A nanobody against Death domain-associated protein 6

A phenylalanine sits on a helix in the middle of this site, with a histidine-bearing loop to one side and a cluster of positively charged side chains to the other. It belongs to our target, human Death domain-associated protein 6, and the binder facing it is a 112-residue nanobody. Every structure and binding change here is a computer's prediction, not an observation.

Target sequence: GPLGSGKKCYKLENEKLFEEFLELCKMQTADHPEVVPFLYNRQQRAHSLFLASAEFCNILSRVLSRARSRPAKLYVYINELCTVLKAHSAKKKLN

Starting nanobody: EVQLVESGGGLVQAGGSLRLSCVASGITLSGQLTAWYRQPPGNERDWVATIHDDDTEYADSVKGRFTVSRDNAKNTLYLQMNSLEPEDTATYYCWDFNNEIWGQGTLVTVSS

The two are predicted to dock like this:
């Protein structure tokens, strides 16, 4: 048959994956309590289309897998996610 | 080799101002999640401010008085401290999250 009629919306999946990553951070960054709020605020400012995208789903899945297998590198993965979310930040006016 | 070197600390009267610097070598601060922390004498290290790109966050105790910024050309992180209080007396450290490295610290003493 023809290719699918539209892109799959990953909004709910991505929200779940992001919350899983935040929970991992809460457990492993206790000495830096500002990290989780900073990351959450960055996500709140990102474009809704990106937050619902397959691209973000792939990034979140990769970051979670790496953070679970290499916990000593957690801050590298946090920085990567901060950078990606900033790159898709909504402008200060309404979307 | 990654290194962070703080400077600018000293003795200042309450109500005064100081600007701290943290010069980085071996890494480029642009794009890095970095922060200032402080350790009052005999106490634990407390978070002060965090910067990533042009986004900043501050501890409640310093909001409105302290400003963190970065000069990419000089690869330097700054902490502008205004309206200093004796409770701000501490050794101030910069921190880079990716490399998990502290500077050696710079002492700020605020006298009443």
């Amino acid at each position: 048959g023809p290719l699918g009629s539209g892109k799959k919306c990953y909004k709910l999946e991505n929200e779940k994956l992001f919350e899983e990553f935040l929970e991992l951070c809460k457990m492993q960054t206790a000495d830096h309590p500002e990290v989780v709020p900073f990351l959450y605020n960055r996500q709140q400012r990102a474009h809704s289309l990106f937050l619902a995208s397959a691209e973000f789903c792939n990034i979140l899945s990769r970051v979670l897998s790496r953070a679970r297998s290499r916990p000593a590198k957690l801050y590298v993965y946090i920085n990567e996610l901060c950078t990606v979310l900033k790159a898709h930040s909504a402008k200060k006016k309404l979307n | 080799e990654v290194q962070l070197v703080e400077s600018g600390g000293g003795l200042v009267q309450a109500g005064g101002s100081l600007r701290l610097s943290c010069v980085a070598s071996g890494i480029t601060l642009s794009g890095q999640l970095t922060a200032w922390y402080r350790q009052p004498p005999g106490n634990e290290r407390d978070w002060v401010a965090t910067i990533h790109d042009d986004d900043t966050e501050y501890a409640d105790s310093v909001k409105g008085r302290f400003t963190v910024s970065r000069d990419n050309a000089k690869n330097t992180l700054y902490l502008q401290m205004n309206s200093l209080e004796p409770e701000d007396t501490a050794t101030y450290y910069c921190w880079d999250f990716n490399n998990e490295i502290w500077g050696q610290g710079t002492l700020v003493t605020v006298s009443s």

Residues are numbered sequentially along each chain, not by an antibody convention. That phenylalanine is the target's F38. Each round makes a substitution in the incumbent, the best design so far, and is judged against it.

1. Does W95T, in CDR3, make this a better or a worse binder? A far worse one, by prediction. The binder's W95 rests against H32 in the target's loop, and with threonine the complex cannot be modelled reliably. A small polar side chain probably cannot replace the broad surface that tryptophan offers the histidine ring.

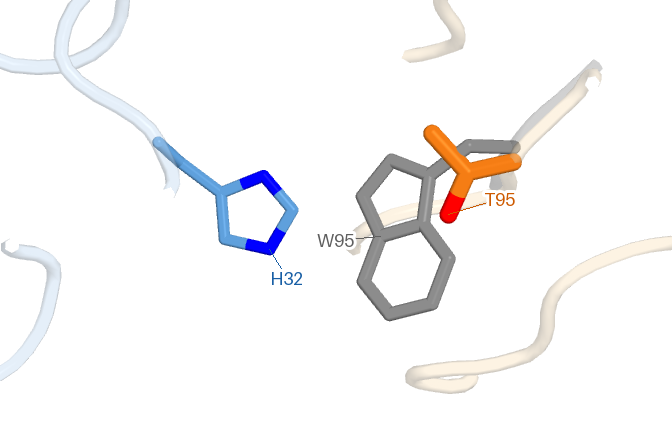
W95T beside the target's H32, with the old side chain in gray, the new one in orange and target residues in blue. Throughout, dashed lines are the polar contacts of just the one model drawn; the description keeps to bonds found in a majority of the models.

2. Is Q32N, in CDR1, likely to gain or lose affinity? The prediction is a loss. Glutamine and the shorter asparagine both only graze the target's N79. Elsewhere, the binder's N98 slips off target V76, while its Y37 gains packing with target E34 and its H52 a hydrogen bond to N79. These mixed shifts offer no clear explanation.

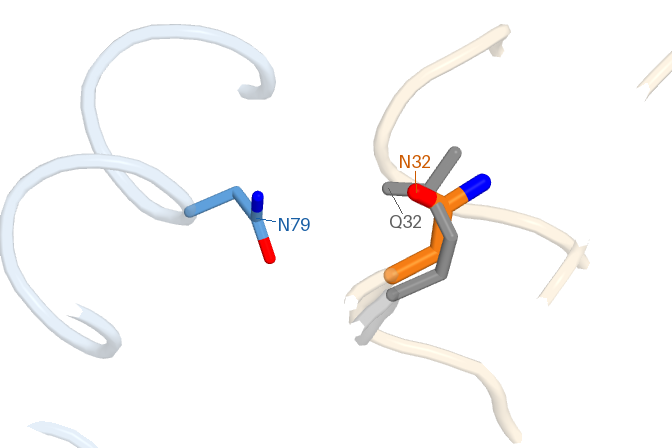
Q32N and the target's N79.

3. Is the CDR2 variant E57F stronger or weaker than the incumbent? Much weaker, as modelled. The binder's E57 lies against the target's F38 and hydrogen-bonds to its N41; the variant finds no dependable placement. Phenylalanine cannot make that bond, and its ring may be too bulky here.

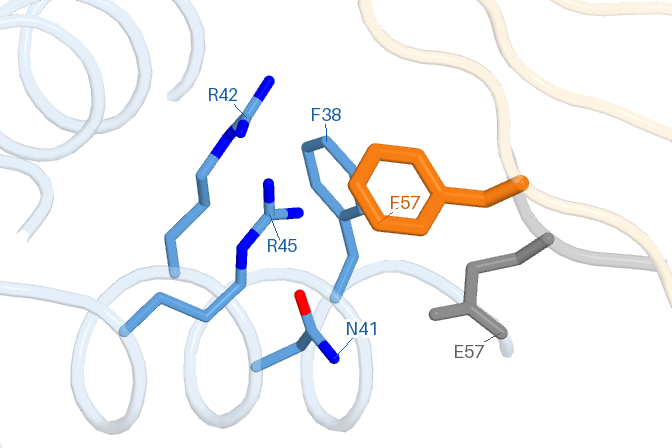
E57F with the target's F38, N41, R42 and R45.

4. Does A35N, in CDR1, strengthen the nanobody's hold? No, predicted binding gets far weaker. The binder's A35 only brushes the target's E34, yet asparagine leaves the binding geometry uncertain. Perhaps there is room for little more than a methyl group, so a faint contact need not mean a free position.

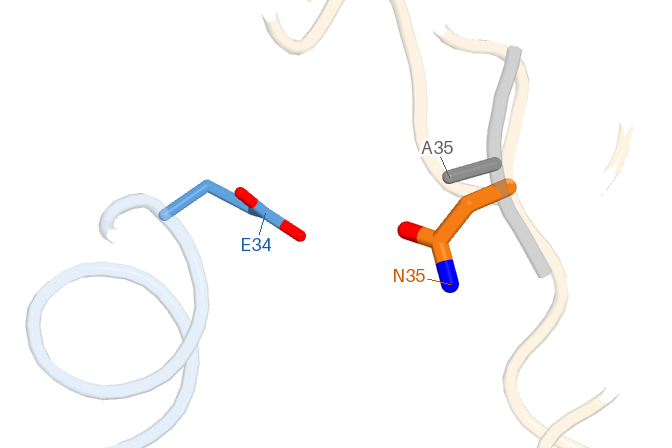
A35N next to the target's E34.

5. Is N98L, in CDR3, expected to increase affinity? No, a decrease is expected. The binder's N98 nestles against the target's V76 and N79, whereas leucine keeps V76 alone. A new salt bridge from binder E57 to target R45 does not rescue it. Being hydrophobic is evidently not enough beside this valine.

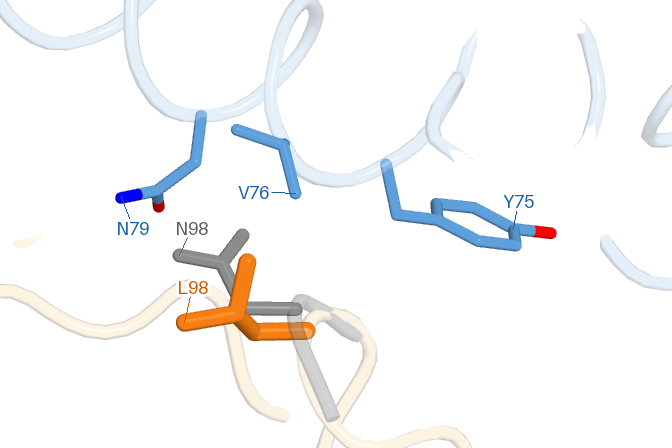
N98L with the target's Y75, V76 and N79.

6. Would you call N98K a better or a worse binder? Neither; it is computed to be comparable, and the incumbent stays. Lysine also touches the target's V76 and lets go of N79, so losing N79 cannot by itself explain leucine's result. The flexible lysine may simply settle in more easily.

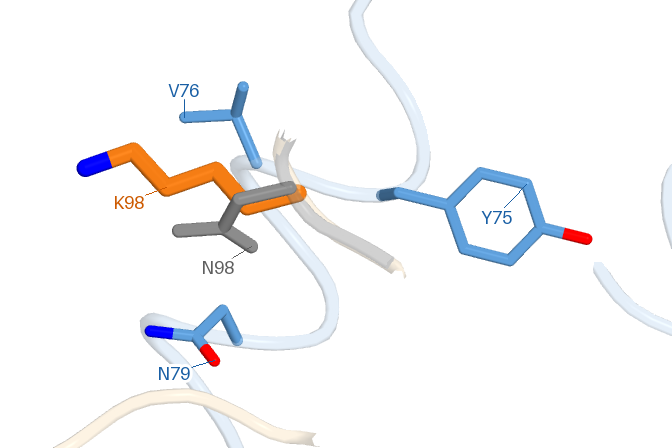
N98K with the target's Y75, V76 and N79.

7. Should H52P, in CDR2, gain or lose affinity? It is predicted to lose. The binder's H52 sits among the target's F38, R42, C82 and T83, hydrogen-bonding to R42 and T83. Proline retains only F38 and C82. Binder L33 also loses target F38 and its backbone hydrogen bond to N79, and binder D53 parts from target K86. Proline has no polar side chain and constrains the backbone, which plausibly unsettles its neighbours.

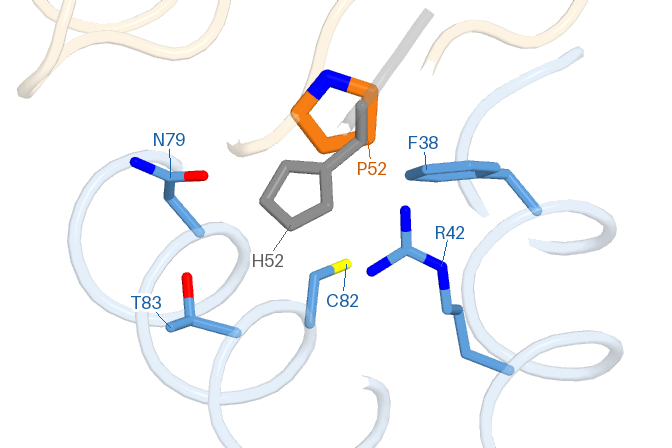
H52P among the target's F38, R42, N79, C82 and T83.

8. Is F97Y, in CDR3, stronger or weaker than the incumbent? Stronger, in the prediction. The binder's F97 fits against the target's H32, V35 and Y75. Tyrosine preserves all of this and adds a hydrogen bond to target E34, whose carboxylate is a natural partner for a hydroxyl. That bond probably accounts for the gain, and F97Y becomes the incumbent.

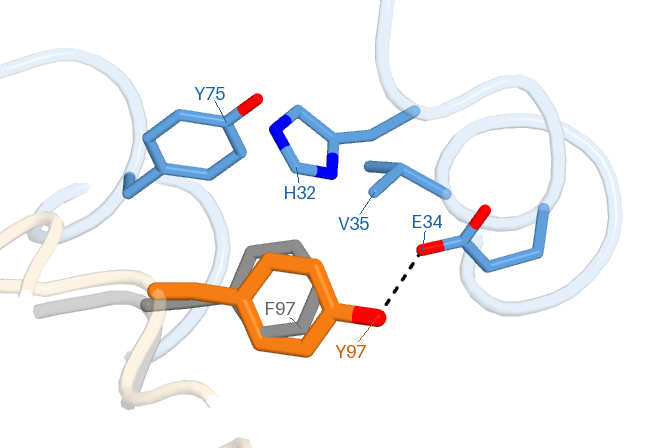
F97Y with the target's H32, E34, V35 and Y75.

9. Does D55N, in CDR2, tighten the grip on the target? No, the modelled grip is far weaker. The binder's D55 forms salt bridges with the target's R42, R45 and K86. Asparagine, similar in shape but neutral, merely skims F38, R42 and R45, and binder H52 loses its packing and hydrogen bonds with R42. The charge seems to have been given up with nothing in return.

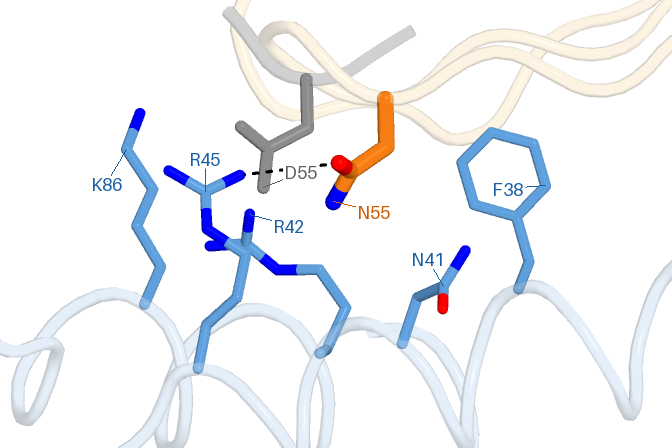
D55N facing the target's F38, N41, R42, R45 and K86.

10. Do we expect D55R to raise affinity? No, we expect a large drop. With arginine in place of the salt-bridging aspartate, no trustworthy arrangement of the complex emerges. A positive charge directed at the target's R42, R45 and K86 would presumably be repelled.

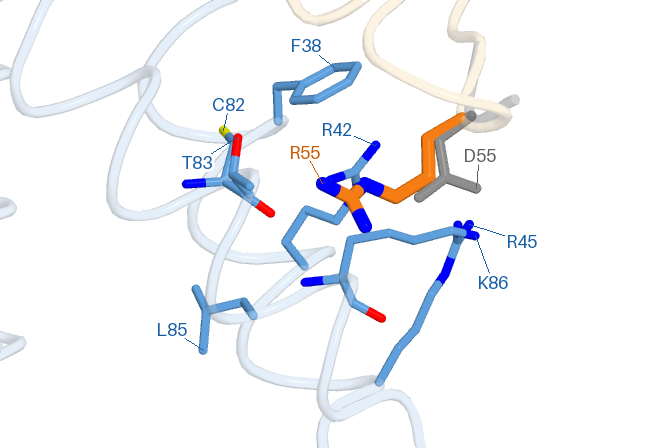
D55R laid onto the earlier design's pose, near the target's F38, R42, R45 and K86.

11. Does Y97N give a better or a worse binder? The computed answer is far worse. The binder's Y97 has ring contacts with the target's H32, V35 and Y75 and a hydrogen bond to E34; with asparagine, the fit cannot be established. An amide can form hydrogen bonds, but it is probably too short and too polar to fill this space.

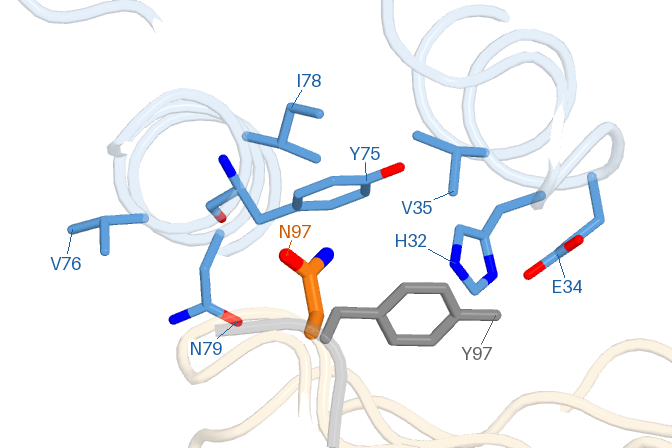
Y97N with the target's H32, E34, V35, Y75 and nearby residues.

12. Is Y97R likely to gain or lose affinity? A heavy loss is predicted. Arginine has length and could in principle pair with the target's E34, yet it too yields no convincing complex. The surface around target V35 and Y75 seems to favor a ring over a flexible, charged chain.

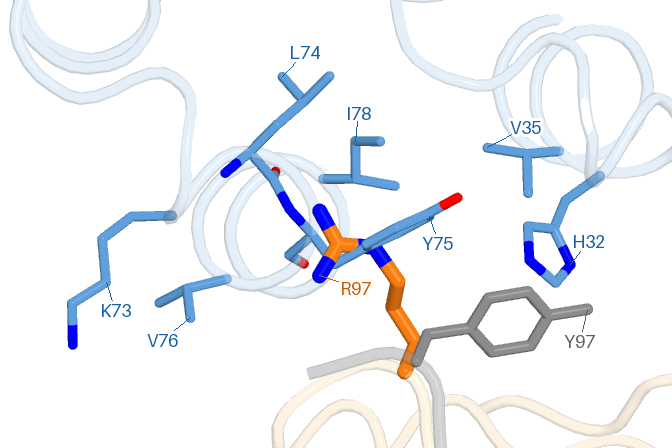
Y97R laid onto the earlier design's pose, near the target's H32, V35 and Y75.

13. Is the CDR2 variant T50H stronger or weaker than the incumbent? Far weaker, by computation. Threonine and histidine both lean on the target's F38. Binder H52 picks up a hydrogen bond to target N79, while binder E57 loses its bond to target N41. The larger ring may crowd its neighbours, though the contacts hardly explain so steep a fall.

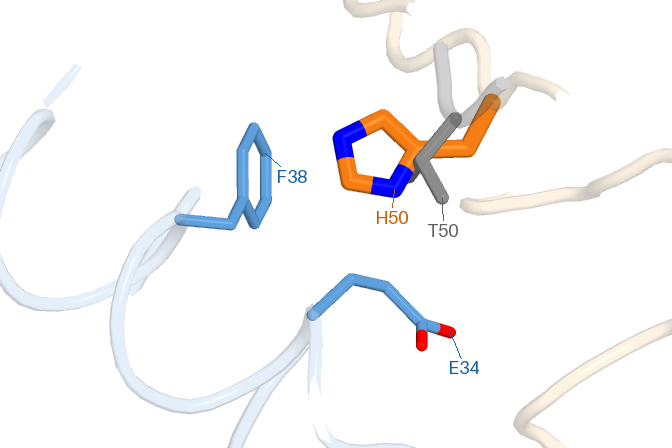
T50H beside the target's E34 and F38.

14. Does L33I, in CDR1, strengthen binding? No, it is predicted to weaken it greatly. The binder's L33 touches the target's F38 and makes a backbone hydrogen bond to N79. Isoleucine touches F38, N79 and C82 but lacks that bond, and binder D55 no longer lies against target K86. Branching next to the backbone may shift the main chain, and the wider contact does not make up for it.

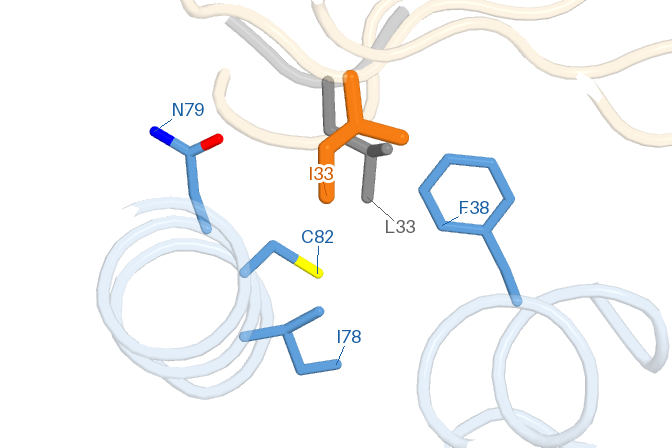
L33I with the target's F38, I78, N79 and C82.

15. Is Y97L expected to increase affinity? No, a sharp decrease is expected. Leucine keeps the target's Y75 but turns toward I78 and N79, abandoning H32, V35 and the hydrogen bond to E34. Taken with asparagine and arginine, this suggests that position 97 needs the flat reach of an aromatic ring.

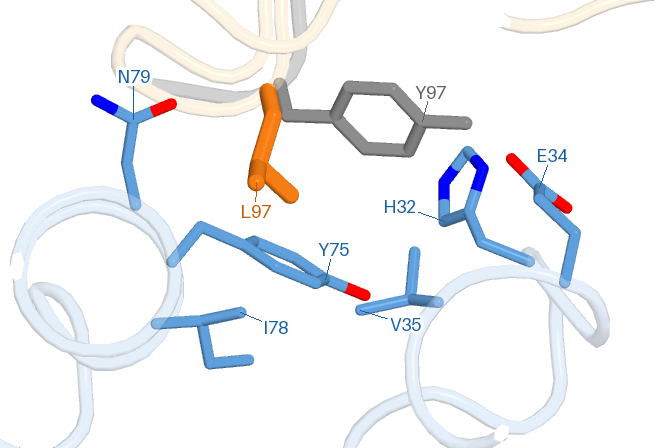
Y97L with the target's H32, E34, V35, Y75, I78 and N79.

16. Does D55F make for a better or a worse binder? A better one, as modelled. The salt bridges to the target's R42, R45 and K86 go, as do binder H52's packing and backbone hydrogen bond with R42. In exchange, phenylalanine spreads across target F38, N41, R42 and R45. An aromatic face can lie well against arginines and another ring, which may repay the lost charge as asparagine could not. D55F joins F97Y in the incumbent.

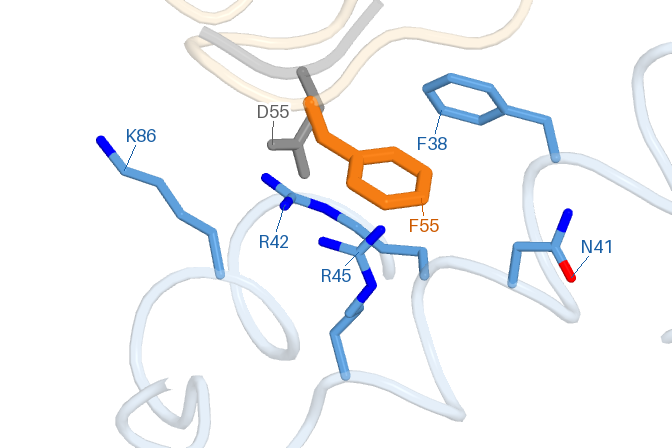
D55F facing the target's F38, N41, R42, R45 and K86.

17. Is N98V likely to gain or lose affinity? A gain is predicted. Valine keeps asparagine's contacts with the target's V76 and N79, and binder Y97 now also presses against target E34. A compact nonpolar side chain seems to fit where the longer leucine did not, although the incumbent has changed since that round. N98V is carried forward.

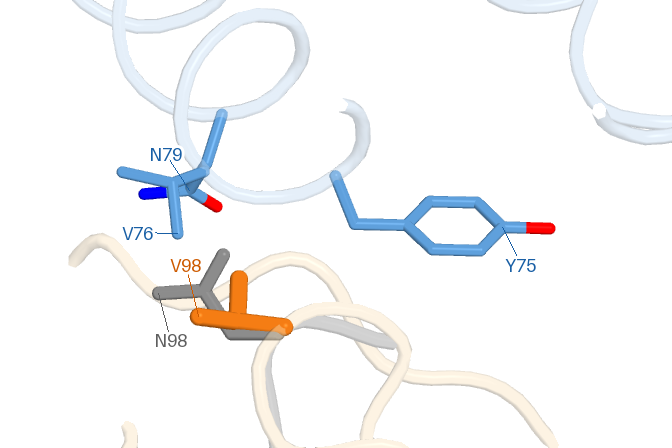
N98V with the target's Y75, V76 and N79.

The best design overall is D55F/F97Y/N98V. Its predicted binding is far better than the starting nanobody's, and its interface is modelled with confidence.

Final nanobody: EVQLVESGGGLVQAGGSLRLSCVASGITLSGQLTAWYRQPPGNERDWVATIHDDFTEYADSVKGRFTVSRDNAKNTLYLQMNSLEPEDTATYYCWDYVNEIWGQGTLVTVSS

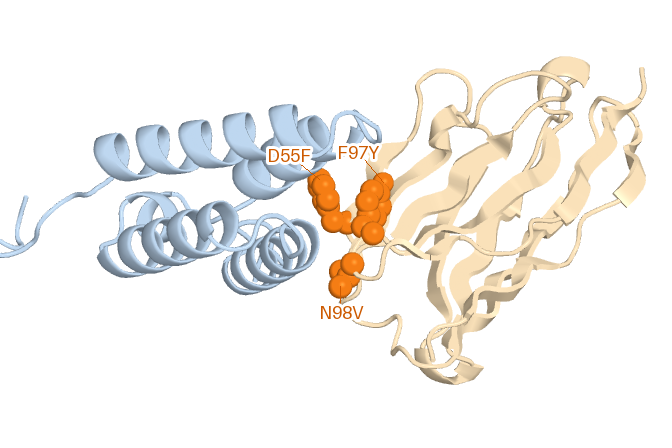
The whole final complex, with the target in pale blue, the binder in pale orange and side chains that differ from the start as orange spheres.

So what does this target want? Around its H32, E34, V35 and Y75, the predictions favor aromatic rings: tryptophan at binder position 95 and tyrosine at 97, with a hydroxyl for E34. Around its F38, they favor keeping the binder's L33, with its backbone bond to N79, along with T50, H52 and E57, the last bonded to N41. Facing its arginines, binder position 55 does well with aspartate and better with phenylalanine. Beside its V76, compact valine is preferred at binder position 98, and lysine is tolerated.

The predictions count against shrinking the binder's W95, removing the ring at 97, or putting asparagine or arginine at 55. They also discourage extra bulk at 35, 50 and 57, proline at 52 and leucine at 98. Even conservative-looking substitutions such as Q32N and L33I are disfavored, so shape appears to matter here as much as chemical class.